Client: Which surface of the target does this minibinder cover?

The target, a DUF6457 domain-containing protein from Corynebacterium: MAREESLQSTHAWLAALAEEFGISPALVRELVGDILKLTADVAHNGPSRPAAPTTAFLVGLAAGQADLPQDETAQAEKVRALIARTGELLKRYDTGGADEQD

The 73-residue starting binder: SLSEKELFERILKVFYMVYPEPDPYMSEFPALLKGFLIGLGNGKNPKKAFEMFLEFLEKELKKYEAAKAAAAN

Here is the predicted structure of the unmutated complex.
């Protein structure tokens, strides 16, 4: 199946979506790469293909539940920390899905 | 009426139907970003966030089915 898309429509879609939800478009652009990298890791090393987009949703949800700072740089840093924590969890899951016991 | 768990399970099922091929970089890109933004923008109301993401994916499934039918001509 071929998808029809325009680079212009993709950028416009992301900007409109960010504004609808009250999210800075600059923040979205800063985090896009980090989210895509995390979801690629989940898709390759996680439990199933649907886990990748669902992980992105849950990371967003966790960030939206937090009291994010007003400074956009600090906001991005906090969200990146959540992304990094998710990546660490994936490593533990990938090695066995449960903690080893001594 | 659906619990968060039931909404989550429905999201997983619908997503697999829309994006059956494993392509975490390109073909799933809009769904990944939309899911992230829905969660970020609605984190204080998680049930609403789950419902919005499911509704988005169900609309994408309709577009996918329509495109698939048109290509089969």
């Amino acid at each position: 199946m071929a998808r029809e898309e325009s680079l212009q429509s993709t950028h416009a879609w992301l900007a409109a979506l960010a504004e609808e939800f009250g999210i800075s478009p600059a923040l979205v652009r800063e985090l896009v790469g980090d989210i895509l990298k995390l979801t690629a890791d989940v898709a390759h090393n996680g439990p199933s293909r649907p886990a990748a987009p669902t992980t992105a949703f849950l990371v967003g949800l966790a960030a939206g539940q937090a009291d994010l700072p007003q400074d956009e740089t600090a906001q991005a840093e906090k969200v990146r920390a959540l992304i990094a924590r998710t990546g660490e969890l994936l490593k533990r899951y990938d090695t066995g899905g449960a903690d080893e016991q001594d | 009426s659906l619990s968060e768990k039931e909404l989550f399970e429905r999201i997983l099922k619908v997503f697999y139907m829309v994006y059956p091929e494993p392509d975490p970089y390109m073909s799933e890109f809009p769904a990944l970003l939309k899911g992230f933004l829905i969660g970020l923008g609605n984190g204080k109301n998680p049930k609403k966030a789950f419902e919005m993401f499911l509704e988005f994916l169900e609309k994408e499934l309709k577009k996918y089915e329509a495109a698939k039918a048109a290509a089969a001509n």

Consultant: A mostly helical, hydrophobic surface. The binder's second helix lies against target residues including Leu17, Ile35 and Gly60, its first meets Pro50 and Thr54, and its third covers Phe57. Every structure and binding outcome here is computed, and none is measured.

Client: Would swapping the starting binder for the leucine 32 to alanine mutant improve our hit?

Consultant: Yes, a predicted improvement. In the second helix, alanine keeps leucine's contacts with target Thr39 and Pro53. Binder Phe29 gains target Thr39 and Ala40, and binder Glu28 reaches target Arg49, so less bulk may let the helix settle closer. This becomes the parent sequence, on which we build.

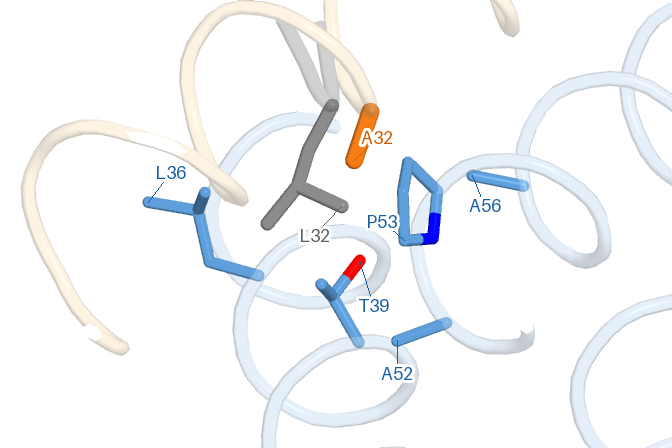
Leucine 32 to alanine near target Thr39 and Pro53, with the old side chain gray, the new one orange and target residues blue. Each close-up shows one of several predicted models, with close polar atoms joined by dashes; only those that persist from model to model count as bonds in the text.

Client: Is the phenylalanine 50 to leucine mutant going to bind worse?

Consultant: No, about equally, by prediction. From the third helix, phenylalanine touches target Phe57, Leu58 and Leu61. Leucine keeps only Phe57, which apparently suffices. The parent sequence stays.

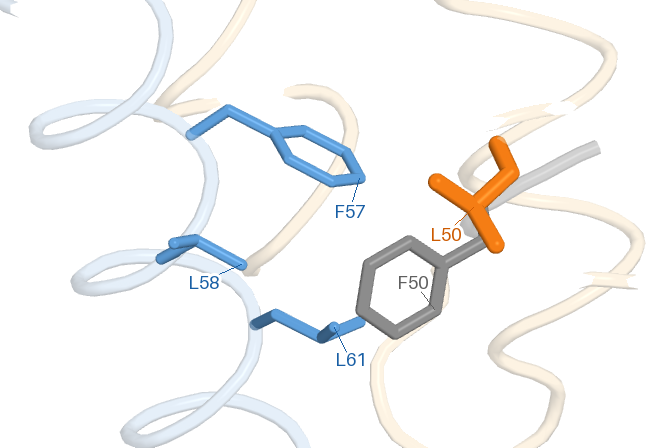
Phenylalanine 50 to leucine beside target Phe57, Leu58 and Leu61.

Client: Imagine changing only phenylalanine 15 to methionine and glycine 43 to tyrosine. How would affinity compare?

Consultant: Predicted affinity is comparable. In the first helix, methionine keeps target Pro50 and trades Pro53 for Ala51 and Thr54. The loop tyrosine rests against target Gly64 and Gln65, which glycine only grazes. Neither mutation is kept.

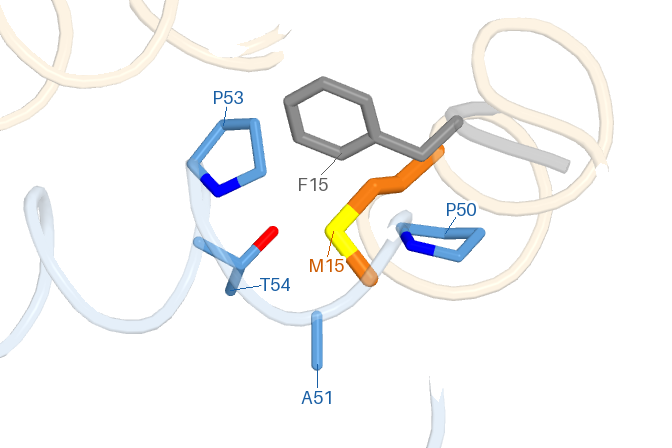
Phenylalanine 15 to methionine among target Pro50, Ala51, Pro53 and Thr54.

Client: If tyrosine 16 to phenylalanine were the only difference from the parent sequence, would binding remain the same?

Consultant: Yes, it is expected to. Removing this first-helix hydroxyl costs a hydrogen bond to target Ser48, but the ring still lies against Ser48 and Pro50. The bond seems dispensable, and the parent sequence stands.

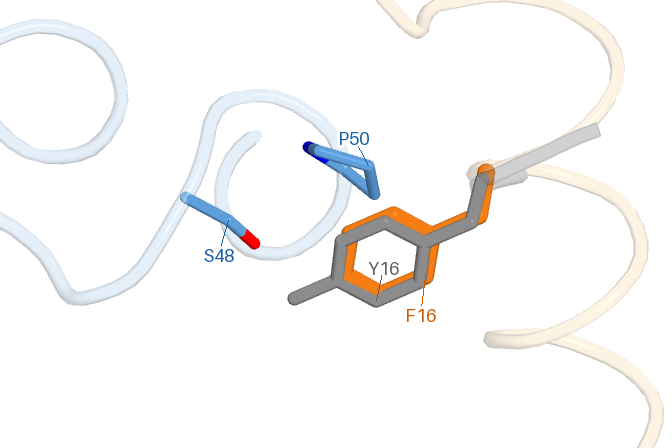
Tyrosine 16 to phenylalanine next to target Ser48 and Pro50.

Client: Would tyrosine 16 to phenylalanine plus phenylalanine 36 to aspartate count as affinity maturation?

Consultant: No, predicted affinity erodes severely, and the pair is dropped. The mutant cannot be placed reliably on the target, so its contacts are unknown. Since the position 16 mutation is neutral alone, aspartate is the likely cause. Phe36, in the binder's second helix, nestles among target Ile35, Ala56, Val59, Gly60 and Val79, where burying a charge should be costly.

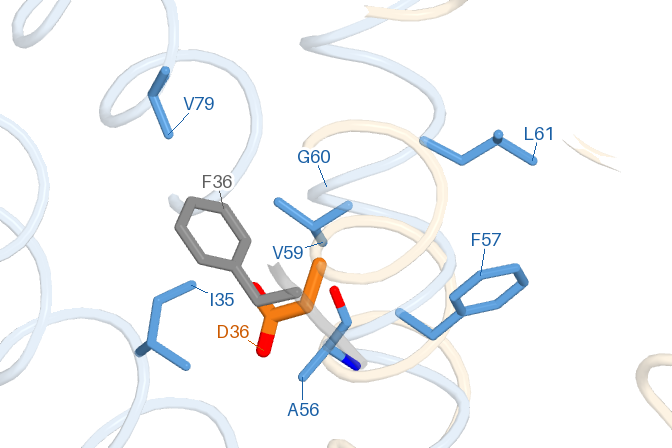
Phenylalanine 36 to aspartate, with the mutant laid onto the earlier design's pose, amid target Ile35, Ala56, Val59 and Val79.

Client: Does tyrosine 16 to glutamate sacrifice binding strength?

Consultant: No, modelled strength is preserved. Glutamate loses target Ser48 but still touches Pro50, suggesting that even the ring is optional here. We stay with tyrosine.

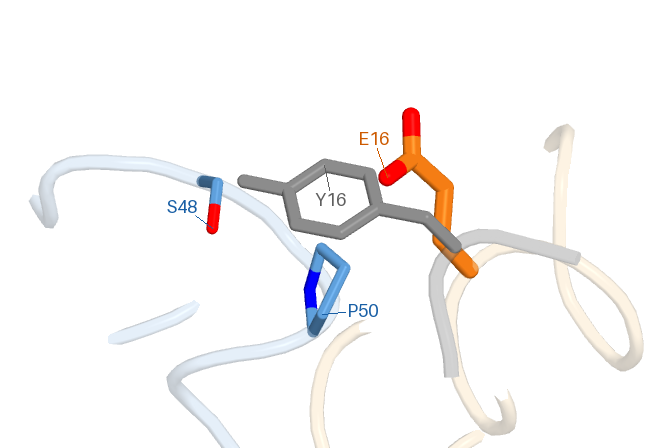
Tyrosine 16 to glutamate near target Ser48 and Pro50.

Client: Would swapping the parent sequence for the glutamate 28 to proline mutant improve our hit?

Consultant: No, it is a lateral change in the predictions, and is not adopted. Glutamate, at the start of the second helix, forms a salt bridge with target Arg49, whereas proline only brushes Thr39, Arg49 and Pro53. Proline often suits a helix's first turn, which may offset the loss.

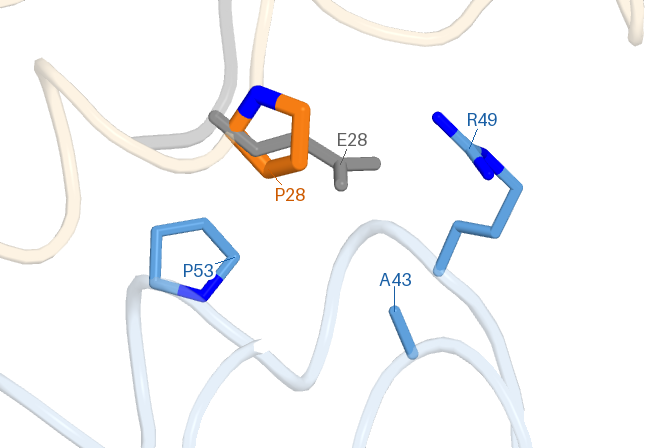
Glutamate 28 to proline with target Ala43, Arg49 and Pro53.

Client: Is the proline 22 to glutamate mutant going to bind worse?

Consultant: No, computed binding is about equal. The loop proline leans on target Arg49, while glutamate finds no lasting partner despite its complementary charge. Proline stays.

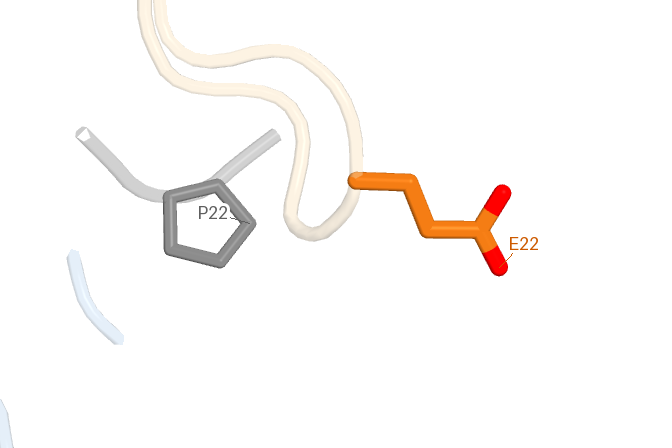
Proline 22 to glutamate, with the old binder laid onto the new pose and no target residue close enough to draw.

Client: Picture a version differing only by lysine 34 to tyrosine. How would its affinity compare?

Consultant: Roughly unchanged, as modelled. Either side chain reaches from the second helix to target Trp13 and Leu17. Binder Leu37 adds a contact with target Phe21 without evident benefit, so the mutation is set aside.

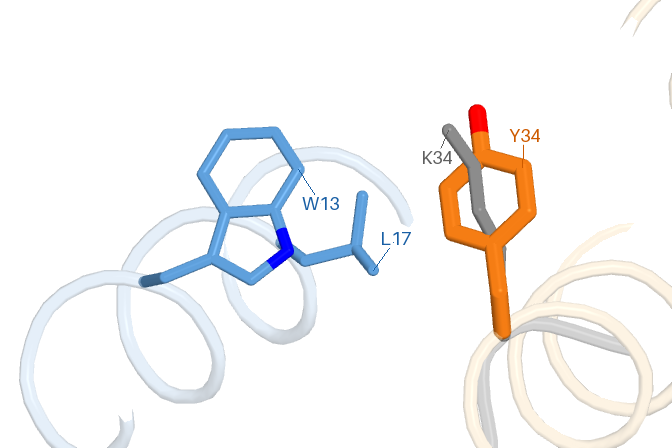
Lysine 34 to tyrosine against target Trp13 and Leu17.

Client: With proline 22 to tyrosine as the only difference, would binding remain the same?

Consultant: Yes, predicted binding holds. Tyrosine merely skims target Arg49, again suggesting that proline's contact there matters little. The parent sequence is unchanged.

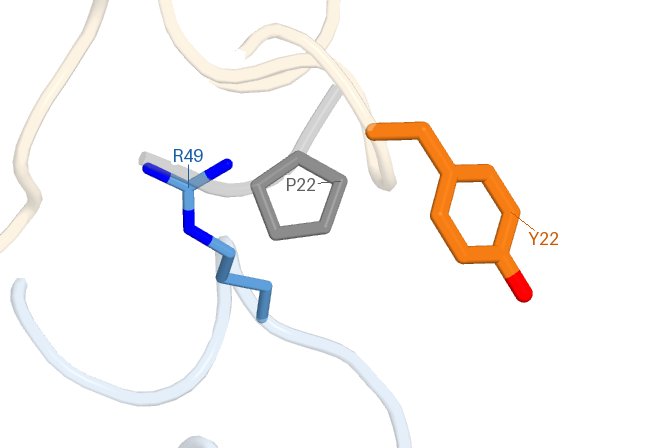
Proline 22 to tyrosine beside target Arg49.

Client: Would lysine 34 to threonine together with phenylalanine 50 to leucine be affinity-maturing?

Consultant: Yes, the pair matures predicted affinity. Threonine keeps contact with target Trp13 and Leu17 and adds a hydrogen bond to Trp13, while leucine again holds only target Phe57. Binder Phe56 also gains target Trp13, although binder Glu28 and Phe36 lose packing against target Arg49 and Ala56, respectively. The leucine is neutral alone, so threonine probably contributes, but it may need its partner. Both enter the parent sequence.

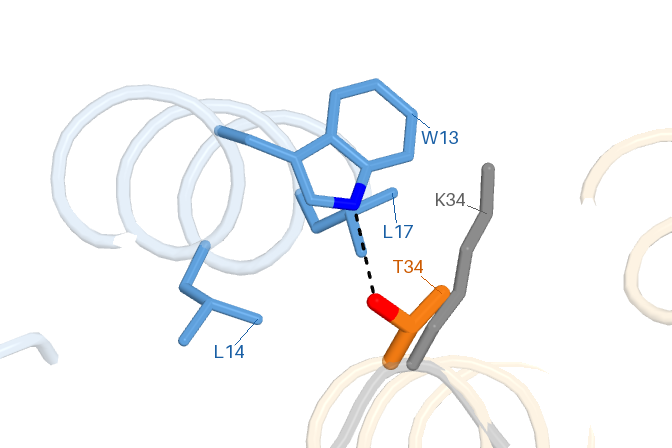
Lysine 34 to threonine near target Trp13, Leu14 and Leu17.

Client: Does phenylalanine 15 to alanine sacrifice binding strength?

Consultant: No, predicted strength improves. The ring's packing against target Pro50 and Pro53 goes, and alanine hardly reaches the target. However, binder Pro20 and Glu21 now form hydrogen bonds with target Arg49, as binder Pro22 lets go of it. Removing bulk may allow that loop to fit better. Alanine is carried forward.

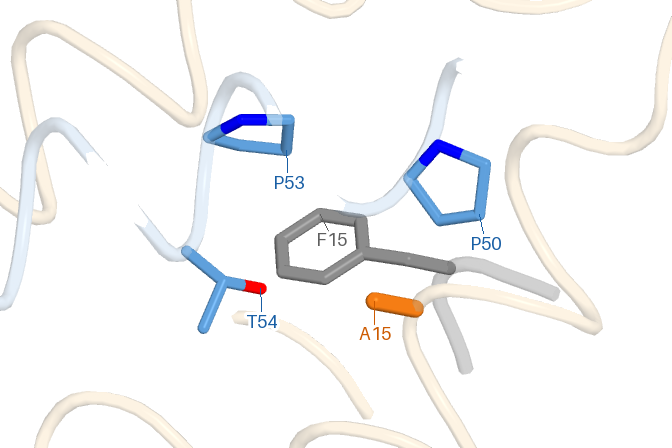
Phenylalanine 15 to alanine by target Pro50, Pro53 and Thr54.

Client: Would swapping this parent sequence for the glycine 39 to glutamine mutant improve our hit?

Consultant: No, a large predicted setback. Glycine, in the second helix, lightly touches target Phe57, Gly60, Leu61 and Gly64. Glutamine presses on the first three, but binder Leu40 loses its packing with target Gly60, and binder Ala49 with target Phe57. The side chain probably wedges the helices apart, so glycine stays.

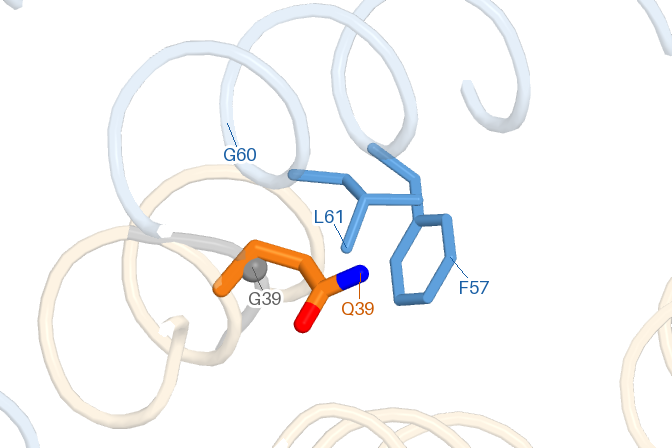
Glycine 39 to glutamine facing target Phe57, Gly60 and Leu61.

Client: Is the serine 27 to glutamate mutant going to bind worse?

Consultant: Yes, it is predicted to bind far worse. This loop serine only grazes target Arg49, and glutamate makes no stable contact, so direct contacts explain little. Nearby, binder Tyr19 loses its packing against that arginine, and Pro20 and Glu21 lose their hydrogen bonds to it, though Pro22 regains contact. That suggests a disturbed loop. We keep serine.

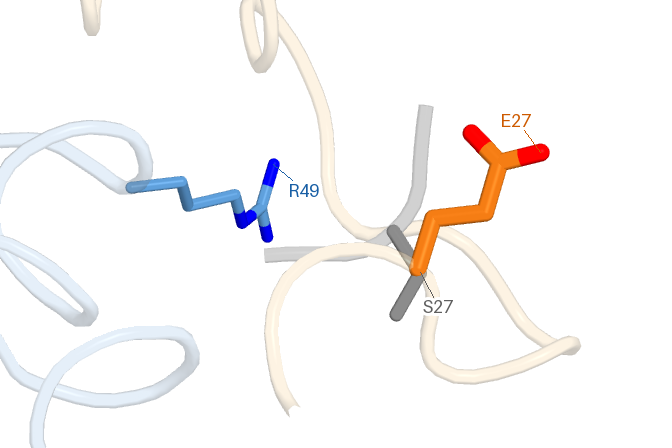
Serine 27 to glutamate near target Arg49.

Client: Imagine the parent sequence with just glycine 35 to methionine. How would affinity compare?

Consultant: Computed affinity is much lower. Glycine scarcely meets target Phe57, while methionine extends from the second helix onto Pro53 and Phe57. Binder Tyr16 and Phe53 gain contacts, but binder Tyr19 and Glu21 lose their hold on target Arg49. The added bulk seems to shift the fit, and the mutation is discarded.

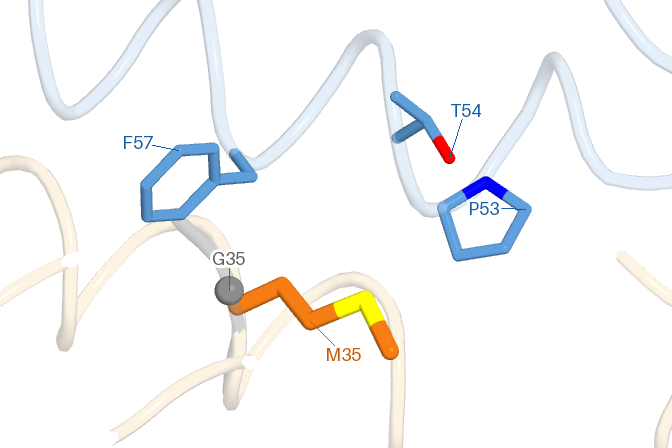
Glycine 35 to methionine opposite target Pro53, Thr54 and Phe57.

Client: If alanine 32 to valine were the only difference, would binding remain the same?

Consultant: No, it is expected to decrease. Valine adds target Ala52 and Ala56 to Thr39 and Pro53, yet binder Phe8, Glu28 and Phe29 lose target Thr54, Pro53 and Thr39, respectively. Like leucine, valine appears too large for this spot, so alanine remains.

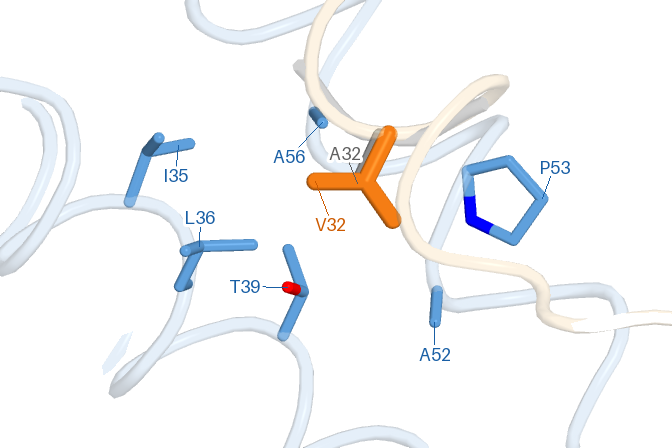
Alanine 32 to valine among target Thr39, Ala52, Pro53 and Ala56.

Client: Which design ranks best overall?

Consultant: The one combining leucine 32 to alanine, lysine 34 to threonine, phenylalanine 50 to leucine and phenylalanine 15 to alanine. It is predicted to bind far better than the start, with a confidently modelled interface.

Its sequence: SLSEKELFERILKVAYMVYPEPDPYMSEFPAALTGFLIGLGNGKNPKKALEMFLEFLEKELKKYEAAKAAAAN

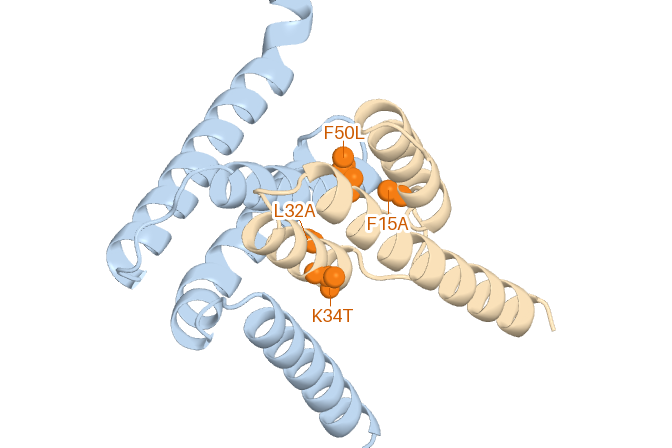
The whole final complex, with the target pale blue, the binder pale orange and side chains that differ from the start as orange spheres.

Client: So what does this target want from a binder?

Consultant: The predictions favor a closely seated second helix that mixes large hydrophobic side chains with very small ones. Binder Phe36 fills a nonpolar pocket, with Phe29, Leu33, Leu37 and Leu40 extending the contact, though those four are not varied here. Where the helices approach closely, the binder does best with Ala32, Gly35 and Gly39.

Around that core, the predictions favor binder Thr34 hydrogen-bonded to target Trp13, in combination with binder Leu50. They also favor a small Ala15 and retaining Ser27, both of which seem to help the binder's loop hold target Arg49. Binder positions 16, 22 and 28 tolerate the replacements tried. What they disfavor is a negative charge at binder position 36, glutamate at 27, and added bulk at 32, 35 or 39, where a larger side chain can gain contacts of its own while costing others across the interface.